Designing a minibinder against a Flavobacterium carboxypeptidase-like regulatory domain

The target is a carboxypeptidase-like regulatory domain-containing protein from Flavobacterium sp., and the sequence used here may be just one domain of it. The site is mostly loops, with a few strand residues, and mixes hydrophobic side chains with acidic ones.

Target sequence: MRNFIFSFLALILIPAYMSGQDIKGKVSDKNGVGIPGAIISAAASRTSTDADFDGNFTIKAKAGETLKITMVGFDALSTKATAGVMSIKLQESKDSELKEVTVIGYGTRKKIDNT

Starting binder, 71 residues: SDDEKEEKIEKVIEDAIQQMRYLFRLFRRKYRKALAAGASRRVFKRIRRKFIRVAKRLLRHFLRKLRKILQ

On the target, Pro36, Phe53, Val72 and Phe74 offer nonpolar surface, while Asp29, Asp50, Asp52, Asp54 and Glu92 carry negative charge. The binder meets this site with two helices. All structures and binding outcomes here are computational estimates, and none has been measured. Each design makes one swap in the baseline, the best binder so far, and is compared with it.

Design 1. With F51G applied, binding to the target is predicted to be reduced. Phe51, on the binder's second helix, rests against target Phe53, which glycine hardly reaches. The binder settles differently, and its Leu23 loses contact with target Pro36. Removing the ring probably leaves a gap beside Phe53, and glycine may also loosen the helix. The swap is dropped.

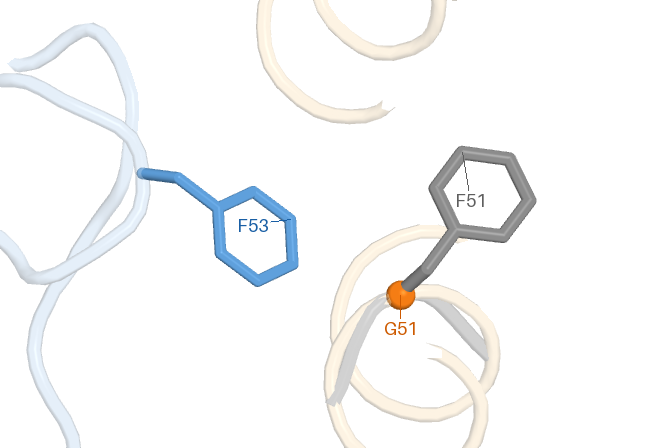
F51G beside target Phe53, with the old side chain in gray, the new residue in orange and the target's residues in blue. The close-ups each come from a single predicted structure, whose polar contacts are dashed; the text goes by what most predictions agree on, which may be fewer bonds.

Design 2. According to the prediction, L26M makes the binder much worse at holding the target, so leucine stays. Leu26, on the first helix, lies against target Pro36 and Phe53. Methionine keeps those partners and also reaches Gly37 and Asp52, so the contacts alone do not explain the loss. The branched shape of leucine may suit this spot better than a longer, more flexible chain.

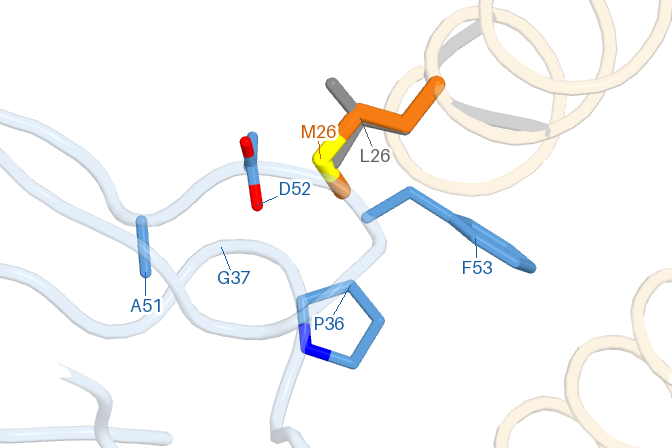
L26M with target Pro36, Gly37, Asp52 and Phe53.

Design 3. Following L58F, the modelled complex is less stable. Leu58, on the second helix, sits against target Val72, but the phenylalanine only grazes it and the binder changes position. The swap keeps the hydrophobic character, so the likely trouble is shape: a rigid, flat ring seems unable to nestle against the valine as leucine does. The baseline keeps Leu58.

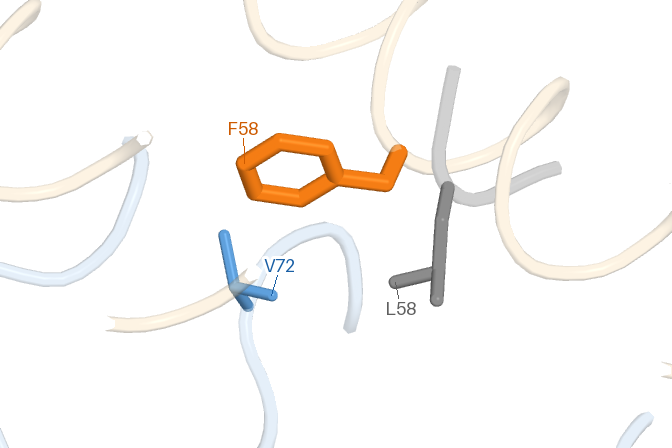
L58F next to target Val72.

Design 4. If the binder takes on K30E, its engagement with the target is expected to be severely impaired. Lys30, on the first helix, leans on target Phe53 and forms a salt bridge with Asp54. With glutamate there, the prediction finds no reliable placement for the binder. Reversing the charge plausibly trades attraction to Asp54 for repulsion, and the swap is not kept.

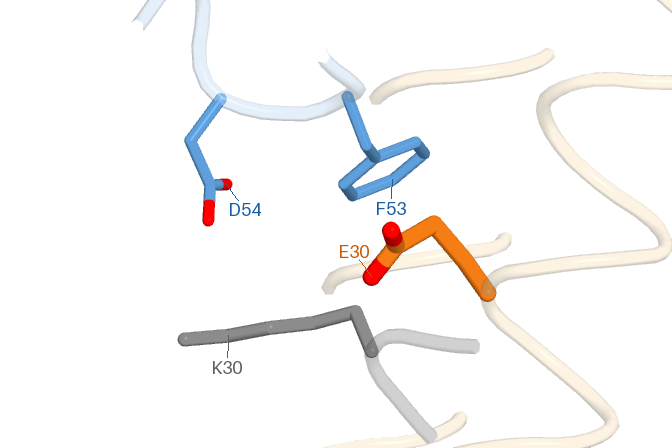
K30E near target Phe53 and Asp54.

Design 5. With F27L, the binder is predicted to underperform the baseline. Phe27, on the first helix, is another of the side chains gathered around target Phe53. Leucine still touches that ring, but the binder sits differently. The smaller aliphatic side chain may cover Phe53 less fully than an aromatic partner does. Phe27 is retained.

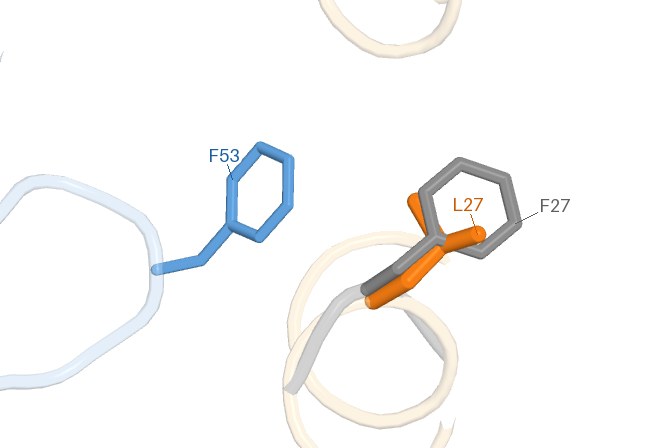
F27L beside target Phe53.

Design 6. After L26F, the binder is predicted to bind far more loosely. Where Leu26 fits against target Pro36 and Phe53, phenylalanine leaves the binder without a dependable bound arrangement, so there are no new contacts to interpret. Together with the methionine result, this suggests a space shaped for leucine that other hydrophobic side chains fill poorly. The baseline is unchanged.

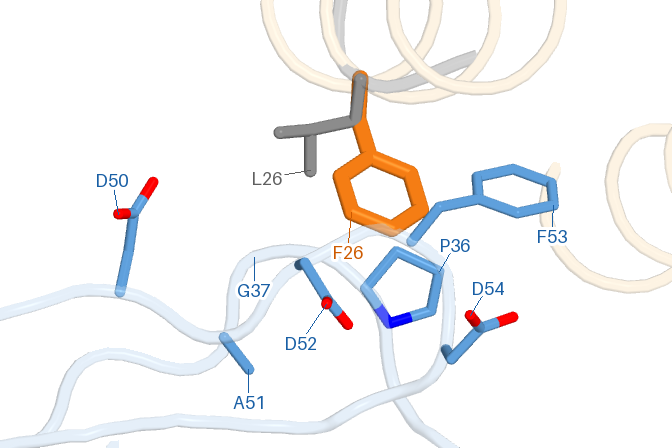
L26F among target residues including Pro36, Gly37, Asp52 and Phe53.

Design 7. With F51A applied, predicted binding is reduced. Alanine keeps some contact with target Phe53, yet, as with glycine, the binder moves and its Leu23 comes away from target Pro36. Since alanine favors helices, backbone flexibility is unlikely to be the whole explanation at this position. Both results point to the missing bulk of Phe51, which stays.

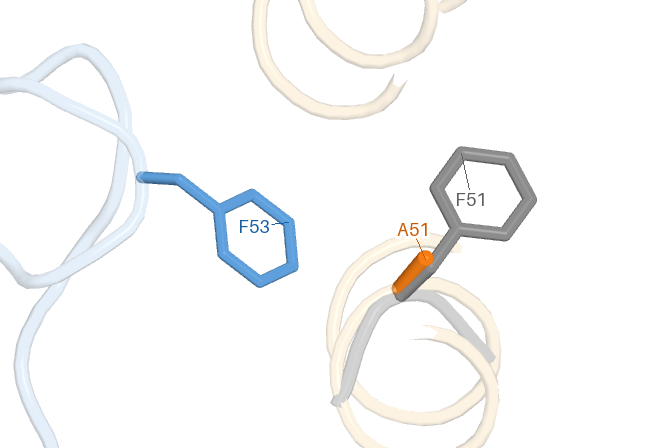
F51A beside target Phe53.

Design 8. According to the prediction, R64W makes the binder much worse at holding the target. Arg64, toward the end of the second helix, only brushes target Asp95. Tryptophan presses against Asp95 and Leu98, but the binder is displaced and its Tyr22 loses contact with target Gly37. The bulky ring may gain its peripheral contacts at the expense of the fit elsewhere. The swap is discarded.

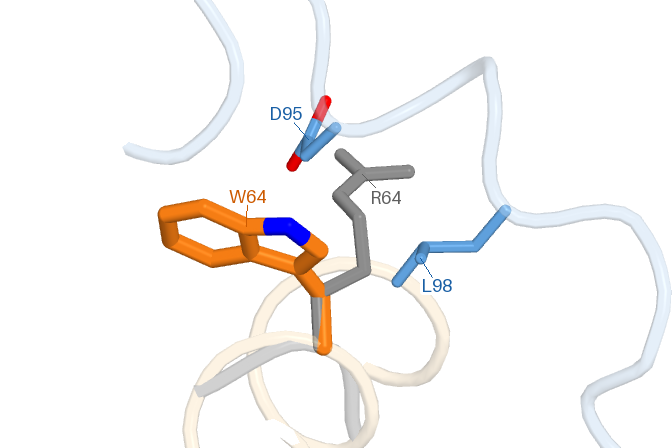
R64W with target Asp95 and Leu98.

Design 9. Following K30F, the complex is expected to be far less stable. Phenylalanine could in principle pair with target Phe53, but it cannot replace the salt bridge from Lys30 to target Asp54, and no trustworthy placement emerges. A neutral ring and an acid both fare badly here, which suggests that the long, positively charged side chain itself matters. Lys30 remains.

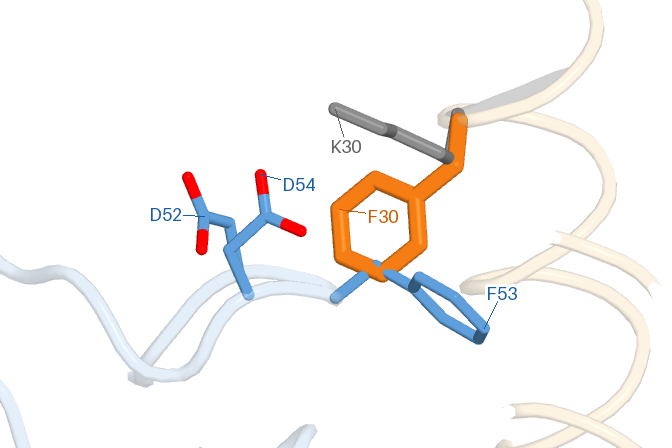
K30F near target Asp52, Phe53 and Asp54.

Design 10. If the binder takes on R57K, its engagement is predicted to be impaired. Arg57, on the second helix, forms a salt bridge with target Asp29 and lies against Phe74 and Glu92. Lysine bridges to Glu92 instead and gives up Asp29 and Phe74. The binder shifts, and its Arg64 gains a salt bridge with target Asp95. Charge alone is evidently not enough, and the lost contact with Phe74 may contribute. The baseline keeps arginine.

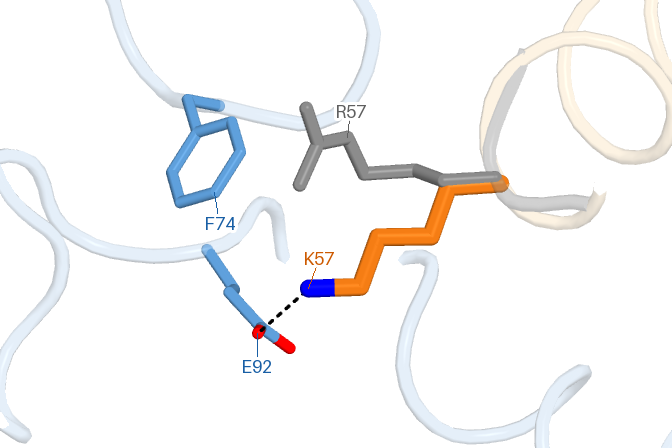
R57K with target Phe74 and Glu92.

Design 11. With L26S, the binder is predicted to fall far short of the baseline. Small, polar serine has little to offer target Pro36 and Phe53 in place of leucine, and the binder's location becomes uncertain. Longer, bulkier and smaller replacements have all done badly, so position 26 appears to need both the greasiness and the shape of leucine, which is kept.

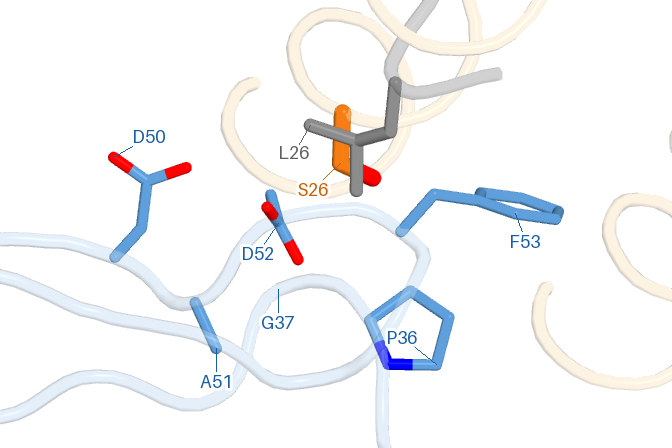
L26S among target residues including Pro36, Gly37, Asp52 and Phe53.

Design 12. After K68H, the binder is predicted to bind more tightly. Position 68 lies near the end of the second helix, and neither lysine nor histidine makes a lasting contact with the target in this comparison. The binder does adopt a different position, but the contacts do not account for the gain. His68 is carried forward in the new baseline.

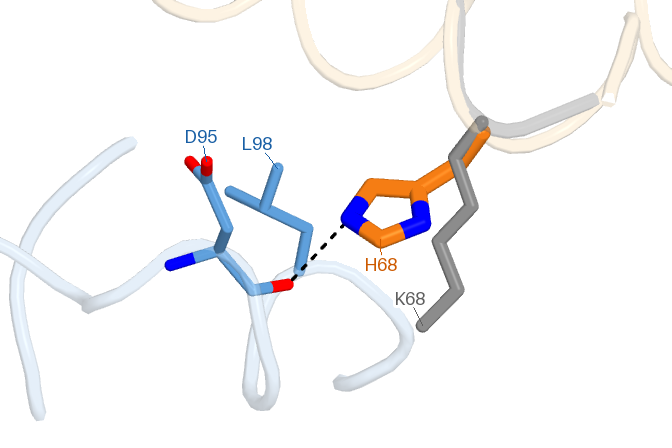
K68H with target Asp95 and Leu98.

Design 13. With V54F applied, predicted binding is enhanced. Val54, on the second helix, touches only target Pro36, whereas phenylalanine spreads across Val33, Ile35 and Pro36. The binder adjusts its position, and its Arg57 gains a salt bridge with target Glu92. The ring probably covers a nonpolar stretch of loop that valine is too short to reach. Phe54 joins His68 in the baseline.

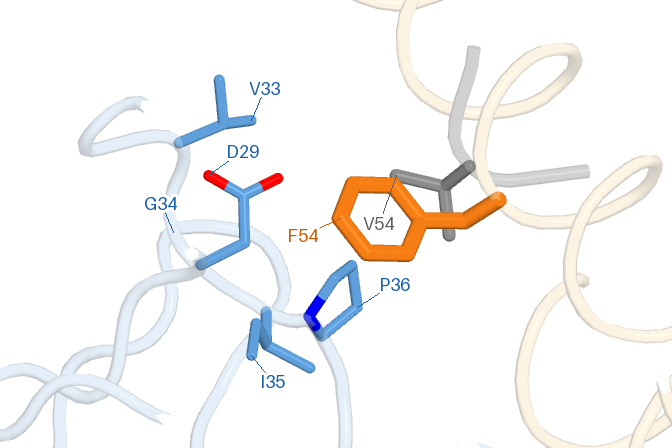
V54F against the target loop containing Val33, Gly34, Ile35 and Pro36.

Design 14. According to the prediction, F54I makes the binder worse at holding the target. Isoleucine retains target Pro36 but loses Val33 and Ile35, returning to the contact pattern of valine. This supports the reading that position 54 benefits from the reach and broad face of the ring, beyond simply being hydrophobic. Phe54 stays.

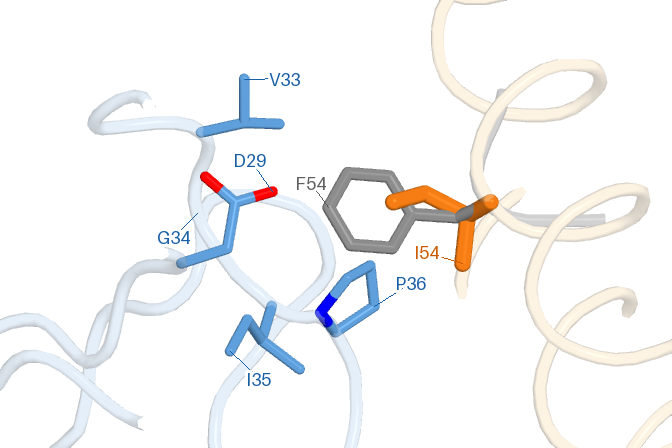
F54I against target Val33, Gly34, Ile35 and Pro36.

Design 15. Following R67L, the modelled complex is about equally stable. Neither arginine nor leucine at this position, late in the second helix, holds a consistent contact with the target. Removing a positive charge that has no partner across the interface seems to matter little. The baseline keeps Arg67.

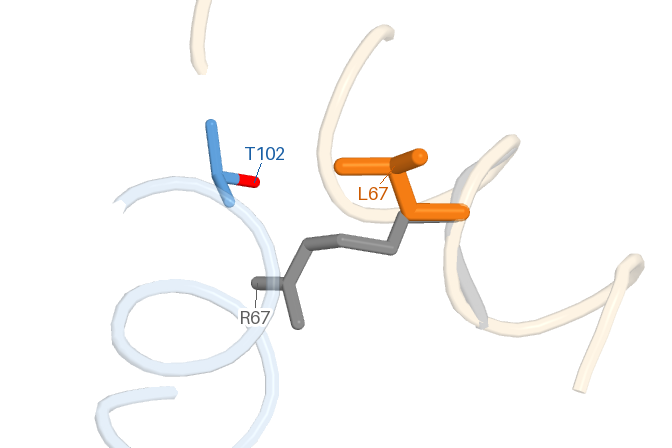
R67L shown with target Thr102.

Design 16. If the binder takes on R57L, its engagement is expected to be preserved. Arg57 now bridges to target Asp29 and Glu92 and touches Phe74. Leucine forfeits the salt bridges but lies against Gly73 and Phe74, while binder Arg53 takes over the pairing with Glu92. Binder Phe54 gains target Phe74 and loses Val33, and binder Phe62 loses target Val72. These changes apparently balance. Unlike lysine, tried on an earlier baseline, leucine keeps Phe74, which may explain the difference. The swap is not adopted.

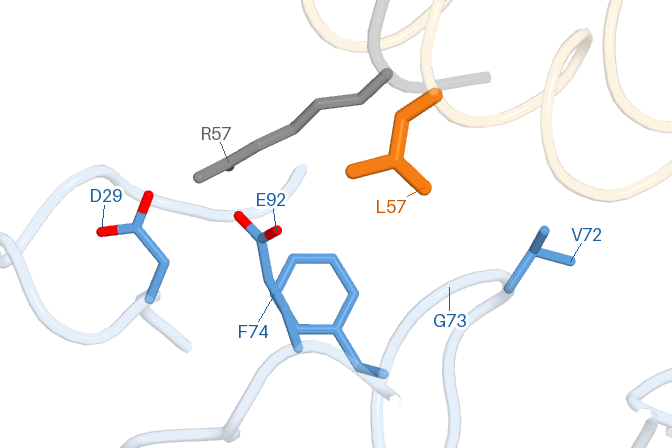
R57L with target Asp29, Gly73, Phe74 and Glu92.

Design 17. With R64I, the binder is predicted to perform much like the baseline. Arg64 by now rests against target Asp95, and isoleucine does the same. The binder moves, and its His68 exchanges a contact it has acquired with target Leu98 for one with Asp95. Position 64 therefore seems not to need a charge, and the earlier cost of tryptophan more plausibly comes from its size. Arg64 stays.

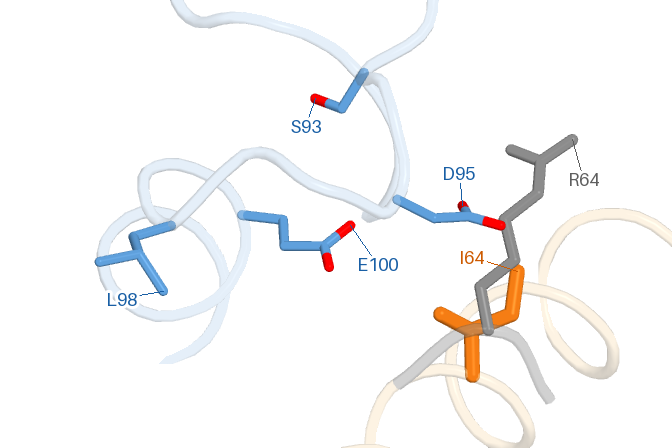
R64I with target Ser93, Asp95, Leu98 and Glu100.

Design 18. After Y22H, the binder is expected to bind more tightly. Tyr22, on the first helix, touches target Asp50 and hydrogen bonds to it, and histidine preserves both interactions. The binder resettles, with its Leu26 gaining target Asp52 and its His68 leaving target Leu98. The smaller ring may let the first helix sit more snugly while still satisfying Asp50. His22 enters the baseline.

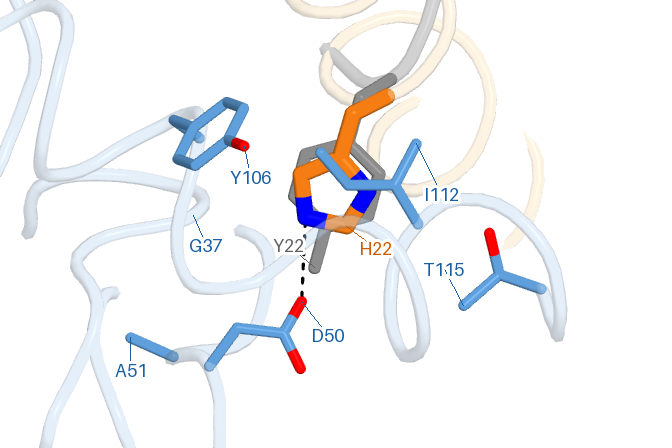
Y22H with target residues including Gly37, Asp50 and Ala51.

Design 19. With R29S applied, predicted binding is maintained. Binder position 29 is on the first helix beside Lys30, but neither arginine nor serine there engages the target persistently. The contrast with Lys30 suggests that a positive charge counts where it meets a specific partner. The baseline keeps Arg29.

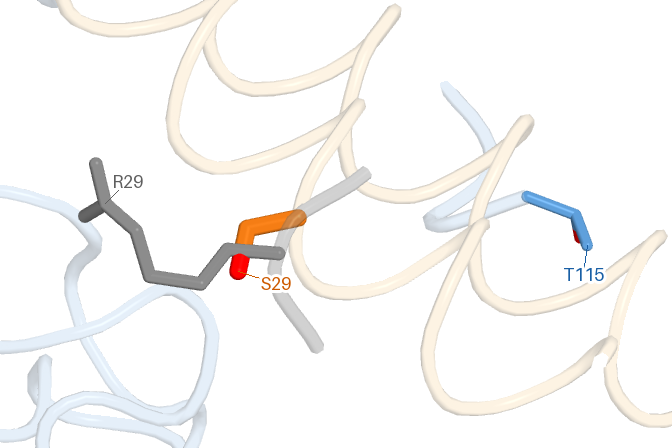
R29S shown with target Thr115.

The best binder is design 18, which carries Y22H, V54F and K68H. It is predicted to bind far better than the starting binder, and its interface is modelled with confidence.

Final binder: SDDEKEEKIEKVIEDAIQQMRHLFRLFRRKYRKALAAGASRRVFKRIRRKFIRFAKRLLRHFLRKLRHILQ

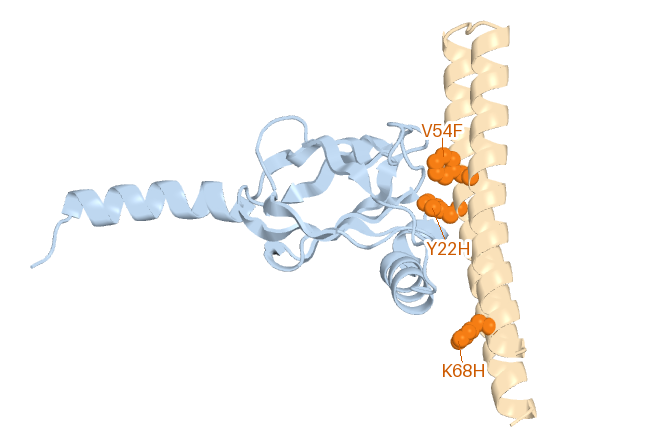
The whole final complex, with the target in pale blue, the binder in pale orange and the side chains changed from the start as orange spheres.

The predictions favor a binder that closely surrounds target Phe53 and Pro36. Binder Leu26, Phe27, Lys30, Ile47, Lys50 and Phe51 gather around Phe53, while Leu23, Leu26, Lys50 and Phe54 cover Pro36. The preferred side chains are leucine at 26 and phenylalanine at 27, 51 and 54, the last extending to target Val33 and Ile35. Target Val72 anchors another patch, met by binder Gln19, Leu58, His61 and Phe62, and here leucine is favored over phenylalanine at 58.

Among the polar contacts, the predictions favor lysine at 30 to pair with target Asp54, and histidine over tyrosine at 22 to hydrogen bond with target Asp50. Binder Lys50 hydrogen bonds to the backbone of target Gly34 and Phe53, though no swap tests its importance. Position 57 accepts arginine, which pairs with target Asp29 and Glu92, or leucine, which lies against Phe74. Histidine is favored over lysine at 68 for reasons the contacts leave unclear, and positions 29 and 67 tolerate the swaps tried.

The predictions argue most strongly against replacing Leu26, putting an acid or an aromatic ring at 30, or placing tryptophan at 64. They also disfavor shrinking the rings at 27, 51 and 54, and lysine at 57. Added contacts are no guarantee of better predicted binding: the favored side chains fit their own patch while leaving the contacts around Phe53 and Pro36 intact.